Target: ArsR family transcriptional regulator, from Candidatus Bathyarchaeota archaeon: MASDIMKRLRAAEEAFSNERLRWVIGRRRIILETGEVDEKRLDETISKIAEDEIKRHLIILELKSSGPLTISEISERTGLPVSEVLNHIIALKWRRAVDVVGEKGDEYLFGVLEG

Starting design, a nanobody numbered sequentially along its chain: QVQLQESGGGLVQAGGSLRLSCAASGSLSSIYRAGWYRQAPGKEREFVAGIFIFSWQLYADSVKGRFTISRDNAKNTVYLQMNSLKPEDTAVYYCAVTDSESGRLLSIHAEDYDYWGQGTQVTVSS

Every structure and every binding outcome described here was computed by a model; none was measured in a laboratory.

## Design 1: positions 54, 55 and 56

Three neighbors in CDR2 changed together: F to R at position 54, S to N at position 55 and W to L at position 56. The design ranked far lower than the baseline, so the baseline stayed as it was, as it does after every lower-ranked design. F54 had rested against the target's F16, I25, R28, D43 and I46. W56 had covered A12, F16 and I54 and hydrogen-bonded to E51, while S55 only brushed D43. With the changes, the model found no reliable placement for the binder. Arginine may suit position 54 poorly because it brings a positive charge near the target's R28.

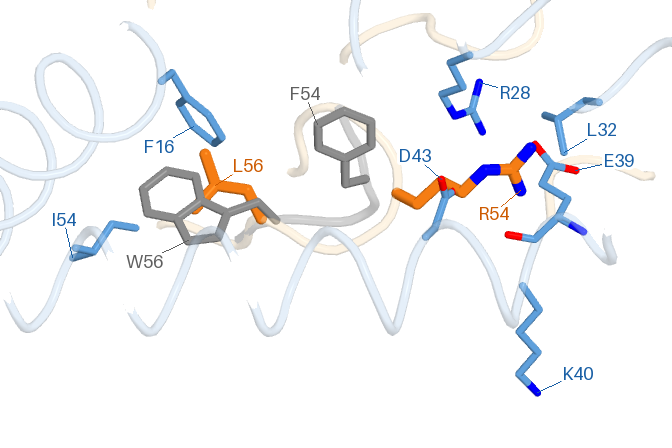
The changes F to R at position 54 and W to L at position 56, laid onto the earlier pose near target residues F16, R28, D43 and I54, with the old side chains gray, the new ones orange and the target blue. These views use one predicted model apiece and draw its polar contacts as dashes; the text follows the consensus of the predictions, so the two can differ.

## Design 2: positions 53, 58, 59 and 106

CDR2 took I to V at position 53, L to M at position 58 and Y to L at position 59, and CDR3 took L to R at position 106. Computed binding went far down. In the baseline, I53 touched the target's I25, L58 covered I5 and L9, and Y59 just grazed I5. L106 sat against L9, A12 and F16. None of these contacts could be traced in the new design, whose pose was not dependable. A likely contributor is R106, which would put a charge against a greasy patch.

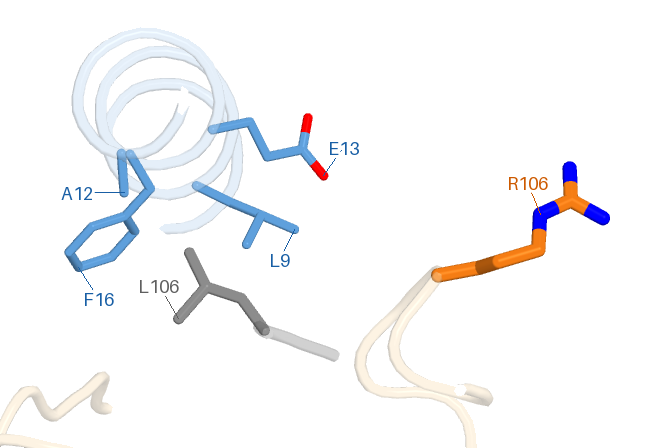
The change L to R at position 106, laid onto the earlier pose beside target residues L9, A12, E13 and F16.

## Design 3: positions 53, 54, 101 and 105

Here CDR2 carried I to T at position 53 and F to G at position 54, while CDR3 carried E to F at position 101 and L to I at position 105. The modelled interaction became far weaker. I53 and F54 were the baseline's greasy contacts with the target's I25, and F54 also reached F16, R28, D43 and I46. L105 lay on F16, and E101 made only slight contact with R29. No trustworthy pose emerged to show what replaced them. Glycine has no side chain to fill the place of F54, which probably hurt.

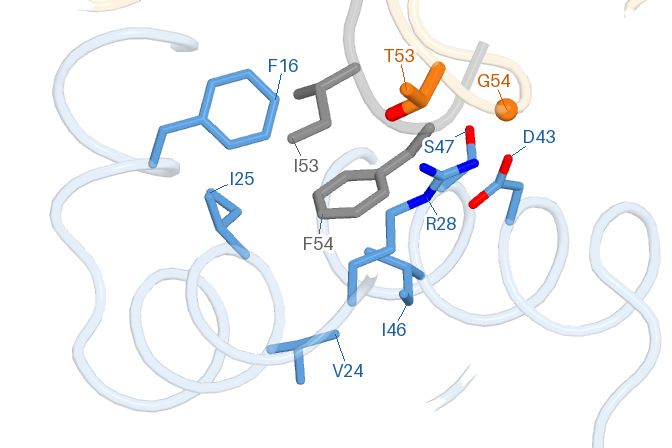
The changes F to G at position 54 and I to T at position 53, laid onto the earlier pose near target residues F16, I25, R28, D43 and I46.

## Design 4: positions 54, 59 and 108

The changes were F to L at position 54 and Y to W at position 59, both in CDR2, and I to P at position 108 in CDR3. This design, too, ranked far lower. F54 had its broad set of contacts on the target, from F16 to I46; Y59 was only marginally in touch with I5; I108 rested on L9. The model could not place the altered binder with confidence. Leucine is greasy but lacks an aromatic ring, so it may fill the space of F54 less well, though the other two changes could also be to blame.

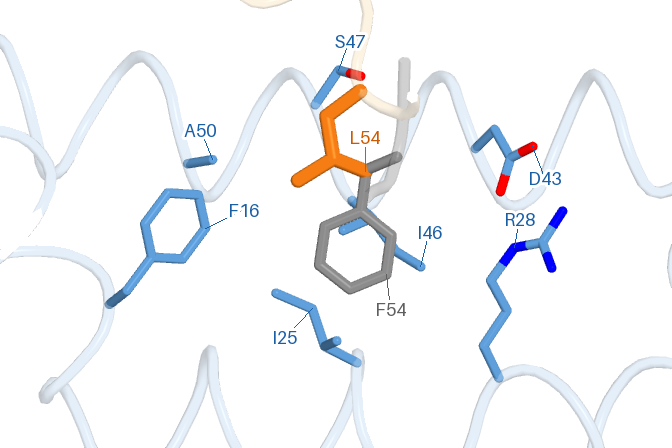
The change F to L at position 54, near target residues F16, I25, R28, D43 and I46.

## Design 5: positions 58, 59 and 106

L to I at position 58 and Y to I at position 59 in CDR2 were joined by L to R at position 106 in CDR3. Computed binding dropped by a large margin. The baseline used L58 against the target's I5 and L9, and L106 against L9, A12 and F16; Y59 contributed little. Again the predicted placement was too uncertain to read new contacts from. The charge of R106 is a poor match for that greasy surface, which may explain the drop, but the three changes were not separated.

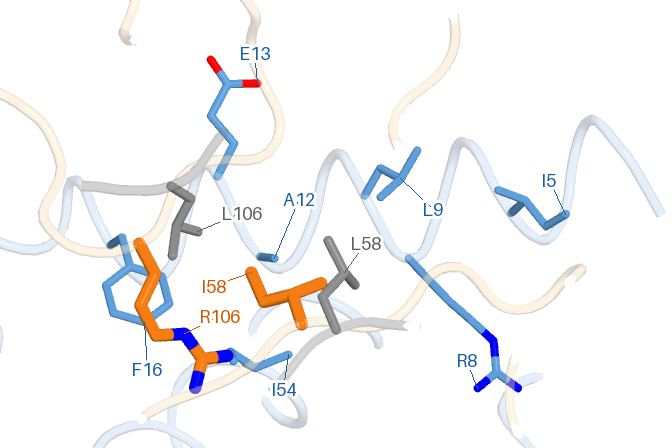
The changes L to R at position 106 and L to I at position 58, near target residues I5, L9, A12 and F16.

## Design 6: positions 28, 33, 55 and 103

Two changes fell in CDR1, L to I at position 28 and R to A at position 33. One fell in CDR2, S to N at position 55, and one in CDR3, G to A at position 103. The modelled interaction was far weaker than the baseline's. Yet L28, R33 and G103 had no lasting contact with the target, and S55 merely skimmed D43. The binder's new position could not be predicted reliably. The contacts do not explain this result.

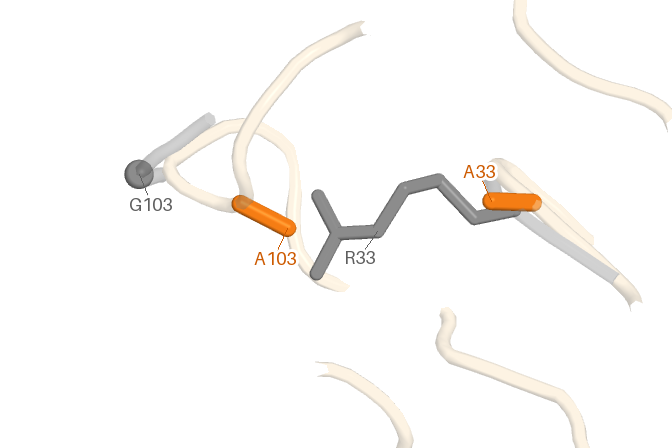
The changes G to A at position 103 and R to A at position 33, laid onto the earlier pose, with no target residue close enough to be drawn.

## Design 7: positions 54, 58 and 59

All three changes were in CDR2: F to L at position 54, L to I at position 58 and Y to H at position 59. The design ranked far below the baseline. F54 and L58 were both working residues, the first spanning the target's F16, I25, R28, D43 and I46, the second covering I5 and L9. Y59 touched I5 only lightly. The model gave no firm pose for the replacements. Losing the aromatic ring at position 54 is a plausible cause, but not an isolated one.

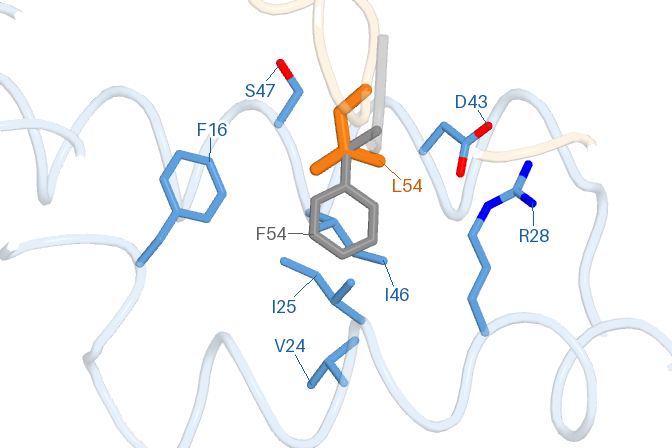
The change F to L at position 54, near target residues F16, I25, R28, D43 and I46.

## Design 8: positions 56, 58, 59 and 101

CDR2 changed W to V at position 56, L to F at position 58 and Y to R at position 59; CDR3 changed E to W at position 101. Computed binding went far up, and all four changes entered the baseline. The binder shifted on the target. V56 gave up W56's contacts, including the hydrogen bond to E51, and met S47 instead. F58 covered R8, L9 and A12, W101 reached I25, and R59 still only grazed I5. The backbones of S55 and Q57 gained hydrogen bonds to S47 and R8, and F52 reached F16, while F54 let go of I25 and L106 of L9. The larger aromatic F58 may suit the greasy L9 and A12, though no change was tested alone.

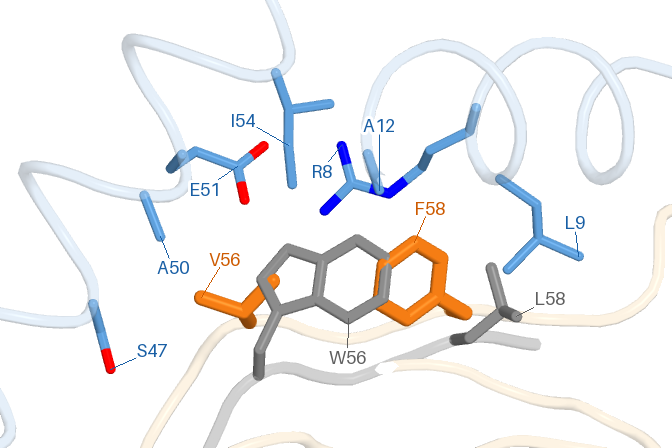
The changes W to V at position 56 and L to F at position 58, near target residues R8, L9, A12, S47 and E51.

## Design 9: positions 32, 52, 54 and 56

The changes were Y to L at position 32 in CDR1, then F to Y at position 52, F to M at position 54 and V to Y at position 56 in CDR2. The design ranked far lower than the new baseline. There, F52 lay on the target's F16, F54 on D43 and V56 on S47, with Y32 just reaching I25. No confident arrangement came back for the altered set. Methionine again removes the ring from position 54, which may have mattered, but the contacts cannot divide the loss among the four.

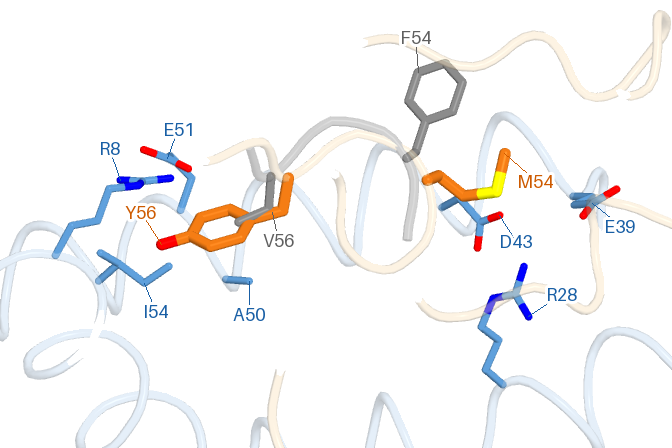
The changes V to Y at position 56 and F to M at position 54, laid onto the earlier pose near target residues R28, D43, E51 and I54.

## Design 10: positions 32, 53, 54 and 106

Y to L at position 32 in CDR1 came with I to N at position 53 and F to M at position 54 in CDR2, and L to R at position 106 in CDR3. The modelled interaction fell far below the baseline's. L106 had been resting on the target's A12 and F16, and F54 on D43; Y32 and I53 had only slight contacts, with I25 and S47. The new binder had no well-defined pose. Two greasy side chains became polar or charged here, a likely handicap beside greasy target residues.

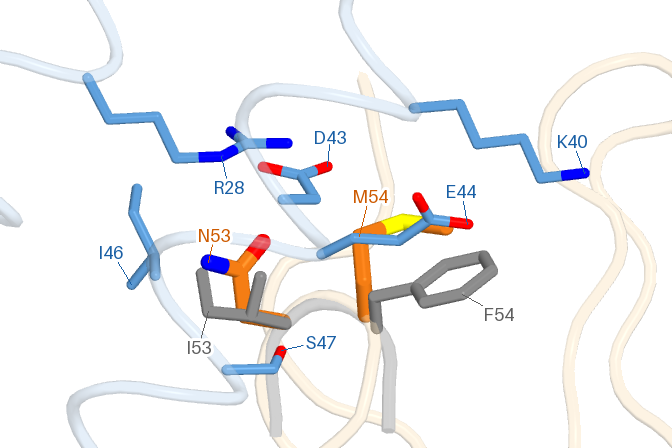
The changes I to N at position 53 and F to M at position 54, laid onto the earlier pose near target residues R28, D43, I46 and S47.

## Design 11: positions 32, 57, 58 and 108

This design combined Y to H at position 32 in CDR1, Q to L at position 57 and F to Y at position 58 in CDR2, and I to N at position 108 in CDR3. Computed binding went far down, although this time a pose could be read. Y58 covered the target's I5, R8 and L9 but no longer A12. N108 only skimmed I5 and L9, where I108 had rested firmly. The backbone of position 57 kept its hydrogen bond to R8. The binder shifted, and F54 lost D43, the backbone of S55 lost S47, and the side chain of D61 lost its hydrogen bond to the backbone of D4. Polar asparagine probably suits greasy I5 and L9 poorly.

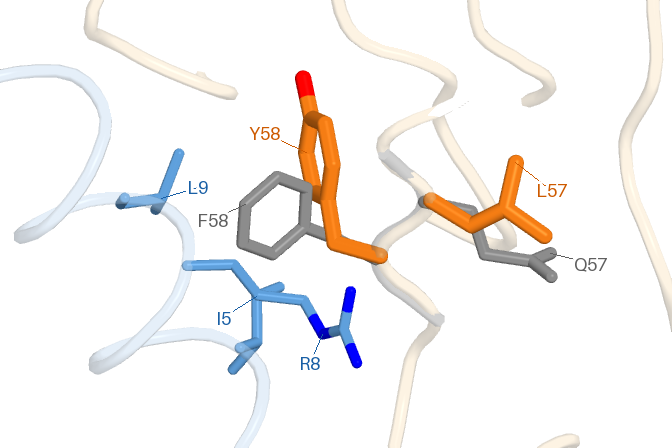
The changes F to Y at position 58 and Q to L at position 57, with the old binder laid onto the new pose, near target residues I5, R8 and L9.

## Design 12: positions 30, 55, 59 and 101

S to E at position 30 in CDR1 was combined with S to T at position 55 and R to Y at position 59 in CDR2, and W to E at position 101 in CDR3. The last two restored the starting residues. The design ranked higher, a plain gain, and became the baseline with all four changes. E30 formed a salt bridge with the target's R29, where S30 had touched nothing. T55 settled on D43, I46 and S47 in place of a backbone hydrogen bond to S47. N73 met E39 and L106 met E13, while E101 lost W101's contact with I25, F52 left F16 and F54 left D43. The opposite charges of E30 and R29 offer a reasonable explanation for part of the gain.

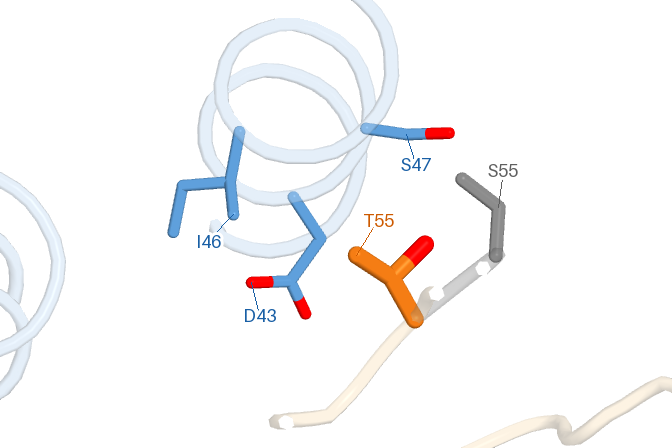
The change S to T at position 55, with the old binder laid onto the new pose, near target residues D43, I46 and S47.

## Design 13: positions 29, 54 and 57

The changes were S to R at position 29 in CDR1, and F to P at position 54 and Q to R at position 57 in CDR2. Computed binding went down, plainly but not drastically. The backbone of S29 had hydrogen-bonded to the target's R28, and R29 lost that link. P54 left R28 for D43, I46 and S47, displacing T55 from I46 and S47, although T55 gained a hydrogen bond to S47. E30 added a salt bridge with R28, N73 lost E39, and the backbone of R57 still bonded to R8. The added positive charges, close to R28 and R8, may have counted against the design.

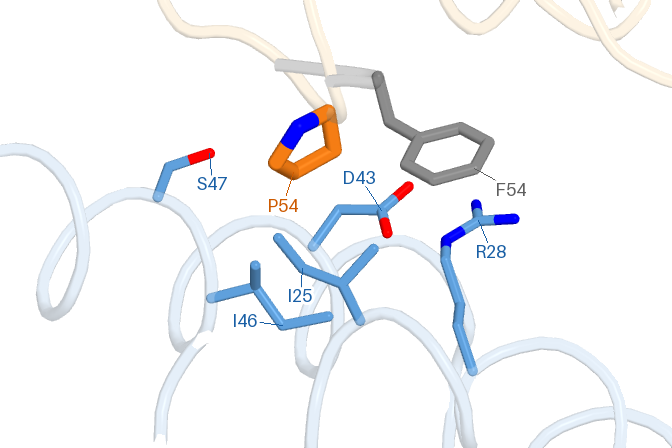
The change F to P at position 54, near target residues I25, R28, D43, I46 and S47.

## Design 14: positions 102, 105 and 106

Three changes fell in CDR3: S to G at position 102, L to G at position 105 and L to V at position 106. The modelled interaction got plainly stronger, and all three joined the baseline. V106 kept the target's A12 and E13 and added F16. G102 touched nothing, as S102 had, and G105 only brushed F16. Elsewhere, E30 gained a salt bridge with R28, and I53 reached L21 and I46. Valine is smaller than leucine but still greasy, which may fit beside A12 and F16; the glycines' share is unknown.

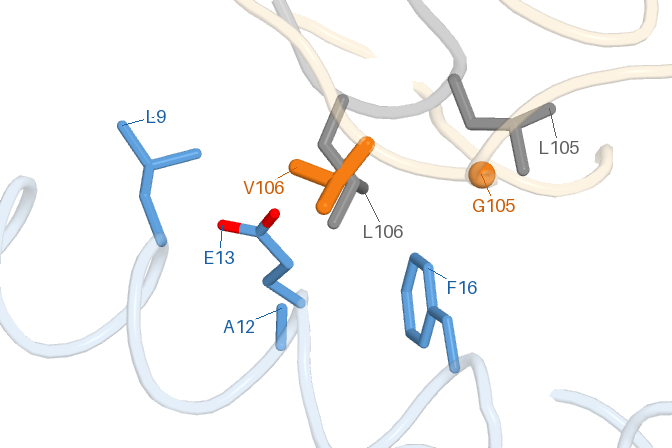
The changes L to V at position 106 and L to G at position 105, near target residues L9, A12, E13 and F16.

## Design 15: positions 57, 59 and 108

CDR2 took Q to Y at position 57 and Y to M at position 59, and CDR3 took I to M at position 108. The design ranked far lower. I108 had rested on the target's L9, which M108 hardly met. Position 57 kept its backbone hydrogen bond to R8, and position 59 still only grazed I5. The binder shifted: I53 lost F16 and L21, and T55 lost D43, while F52 gained F16 and I25, and F54 gained D43. With gains and losses this mixed, the contacts do not fully explain so large a fall.

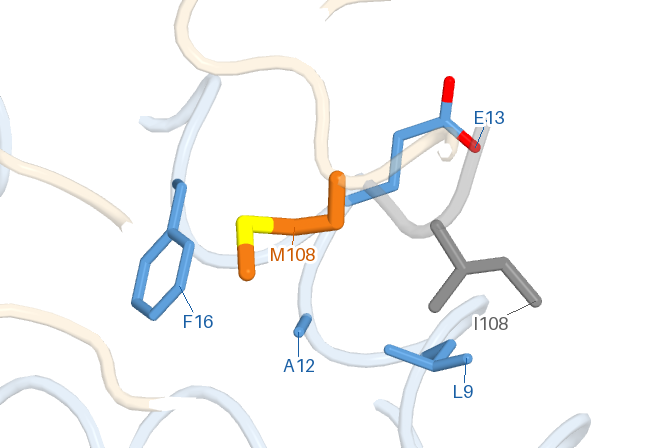
The change I to M at position 108, with the old binder laid onto the new pose, near target residues L9, A12, E13 and F16.

## Design 16: positions 53, 54, 55 and 59

Four CDR2 changes came together: I to T at position 53, F to M at position 54, T to Y at position 55 and Y to F at position 59. Computed binding went far down. I53 had touched the target's F16, L21, I25 and I46, but T53 kept only F16. M54 held neither I25 nor R28. Y55 added I25, a hydrogen bond to D43 and a backbone hydrogen bond to S47, and K64 gained a salt bridge with D4. F58, however, lost I5 and F16. The new polar links apparently did not make up for the lost greasy contacts.

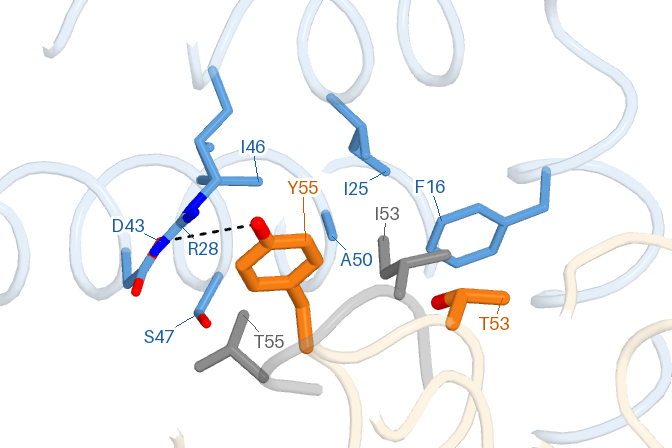
The changes T to Y at position 55 and I to T at position 53, near target residues F16, I25, D43, I46 and S47.

## The best design

Design 14 remained the overall best, ranking far above the starting design. It differs from the start by E30, T55, V56, F58, G102, G105 and V106.

Final design: QVQLQESGGGLVQAGGSLRLSCAASGSLSEIYRAGWYRQAPGKEREFVAGIFIFTVQFYADSVKGRFTISRDNAKNTVYLQMNSLKPEDTAVYYCAVTDSEGGRGVSIHAEDYDYWGQGTQVTVSS

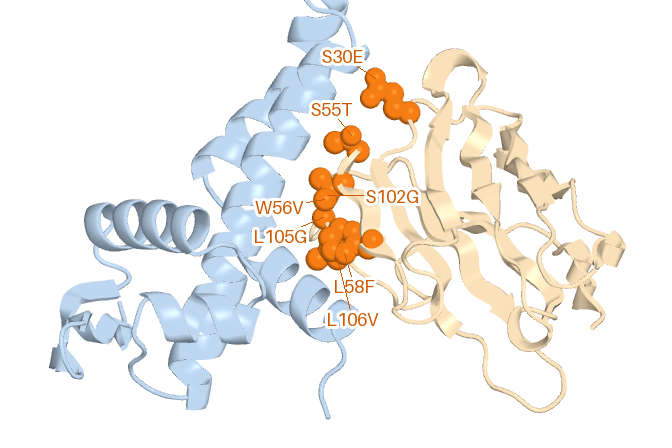
The whole final complex, with the target pale blue, the binder pale orange and the side chains that differ from the start shown as orange spheres.

## What this target wants from a binder

The predictions favor a greasy core ringed by matched charges. Positions 53, 54, 58, 106 and 108 carry that core, against the target's I5, L9, A12, F16, L21, I25 and I46. They favor isoleucine at 53 and 108 and phenylalanine at 54; every replacement tried there ranked lower, though always alongside other changes. Position 58 favors phenylalanine over leucine, isoleucine, methionine or tyrosine, and position 106 favors a compact greasy valine. Arginine at 106 is best avoided: it appeared in three designs, all far lower.

Position 55 favors small threonine over asparagine or tyrosine, and valine at 56 came with a large gain. At the edge, an acid at position 30 suits the target's R28 and R29. D61, R71 and R104 are worth keeping: D61 hydrogen-bonds to the backbone of D4 and I5, R71 pairs with E39 and D43, and R104 pairs with E13. None of the three was varied, so their importance is inferred from contacts alone.

Because changes always came in groups, these preferences are leads, best tested one position at a time.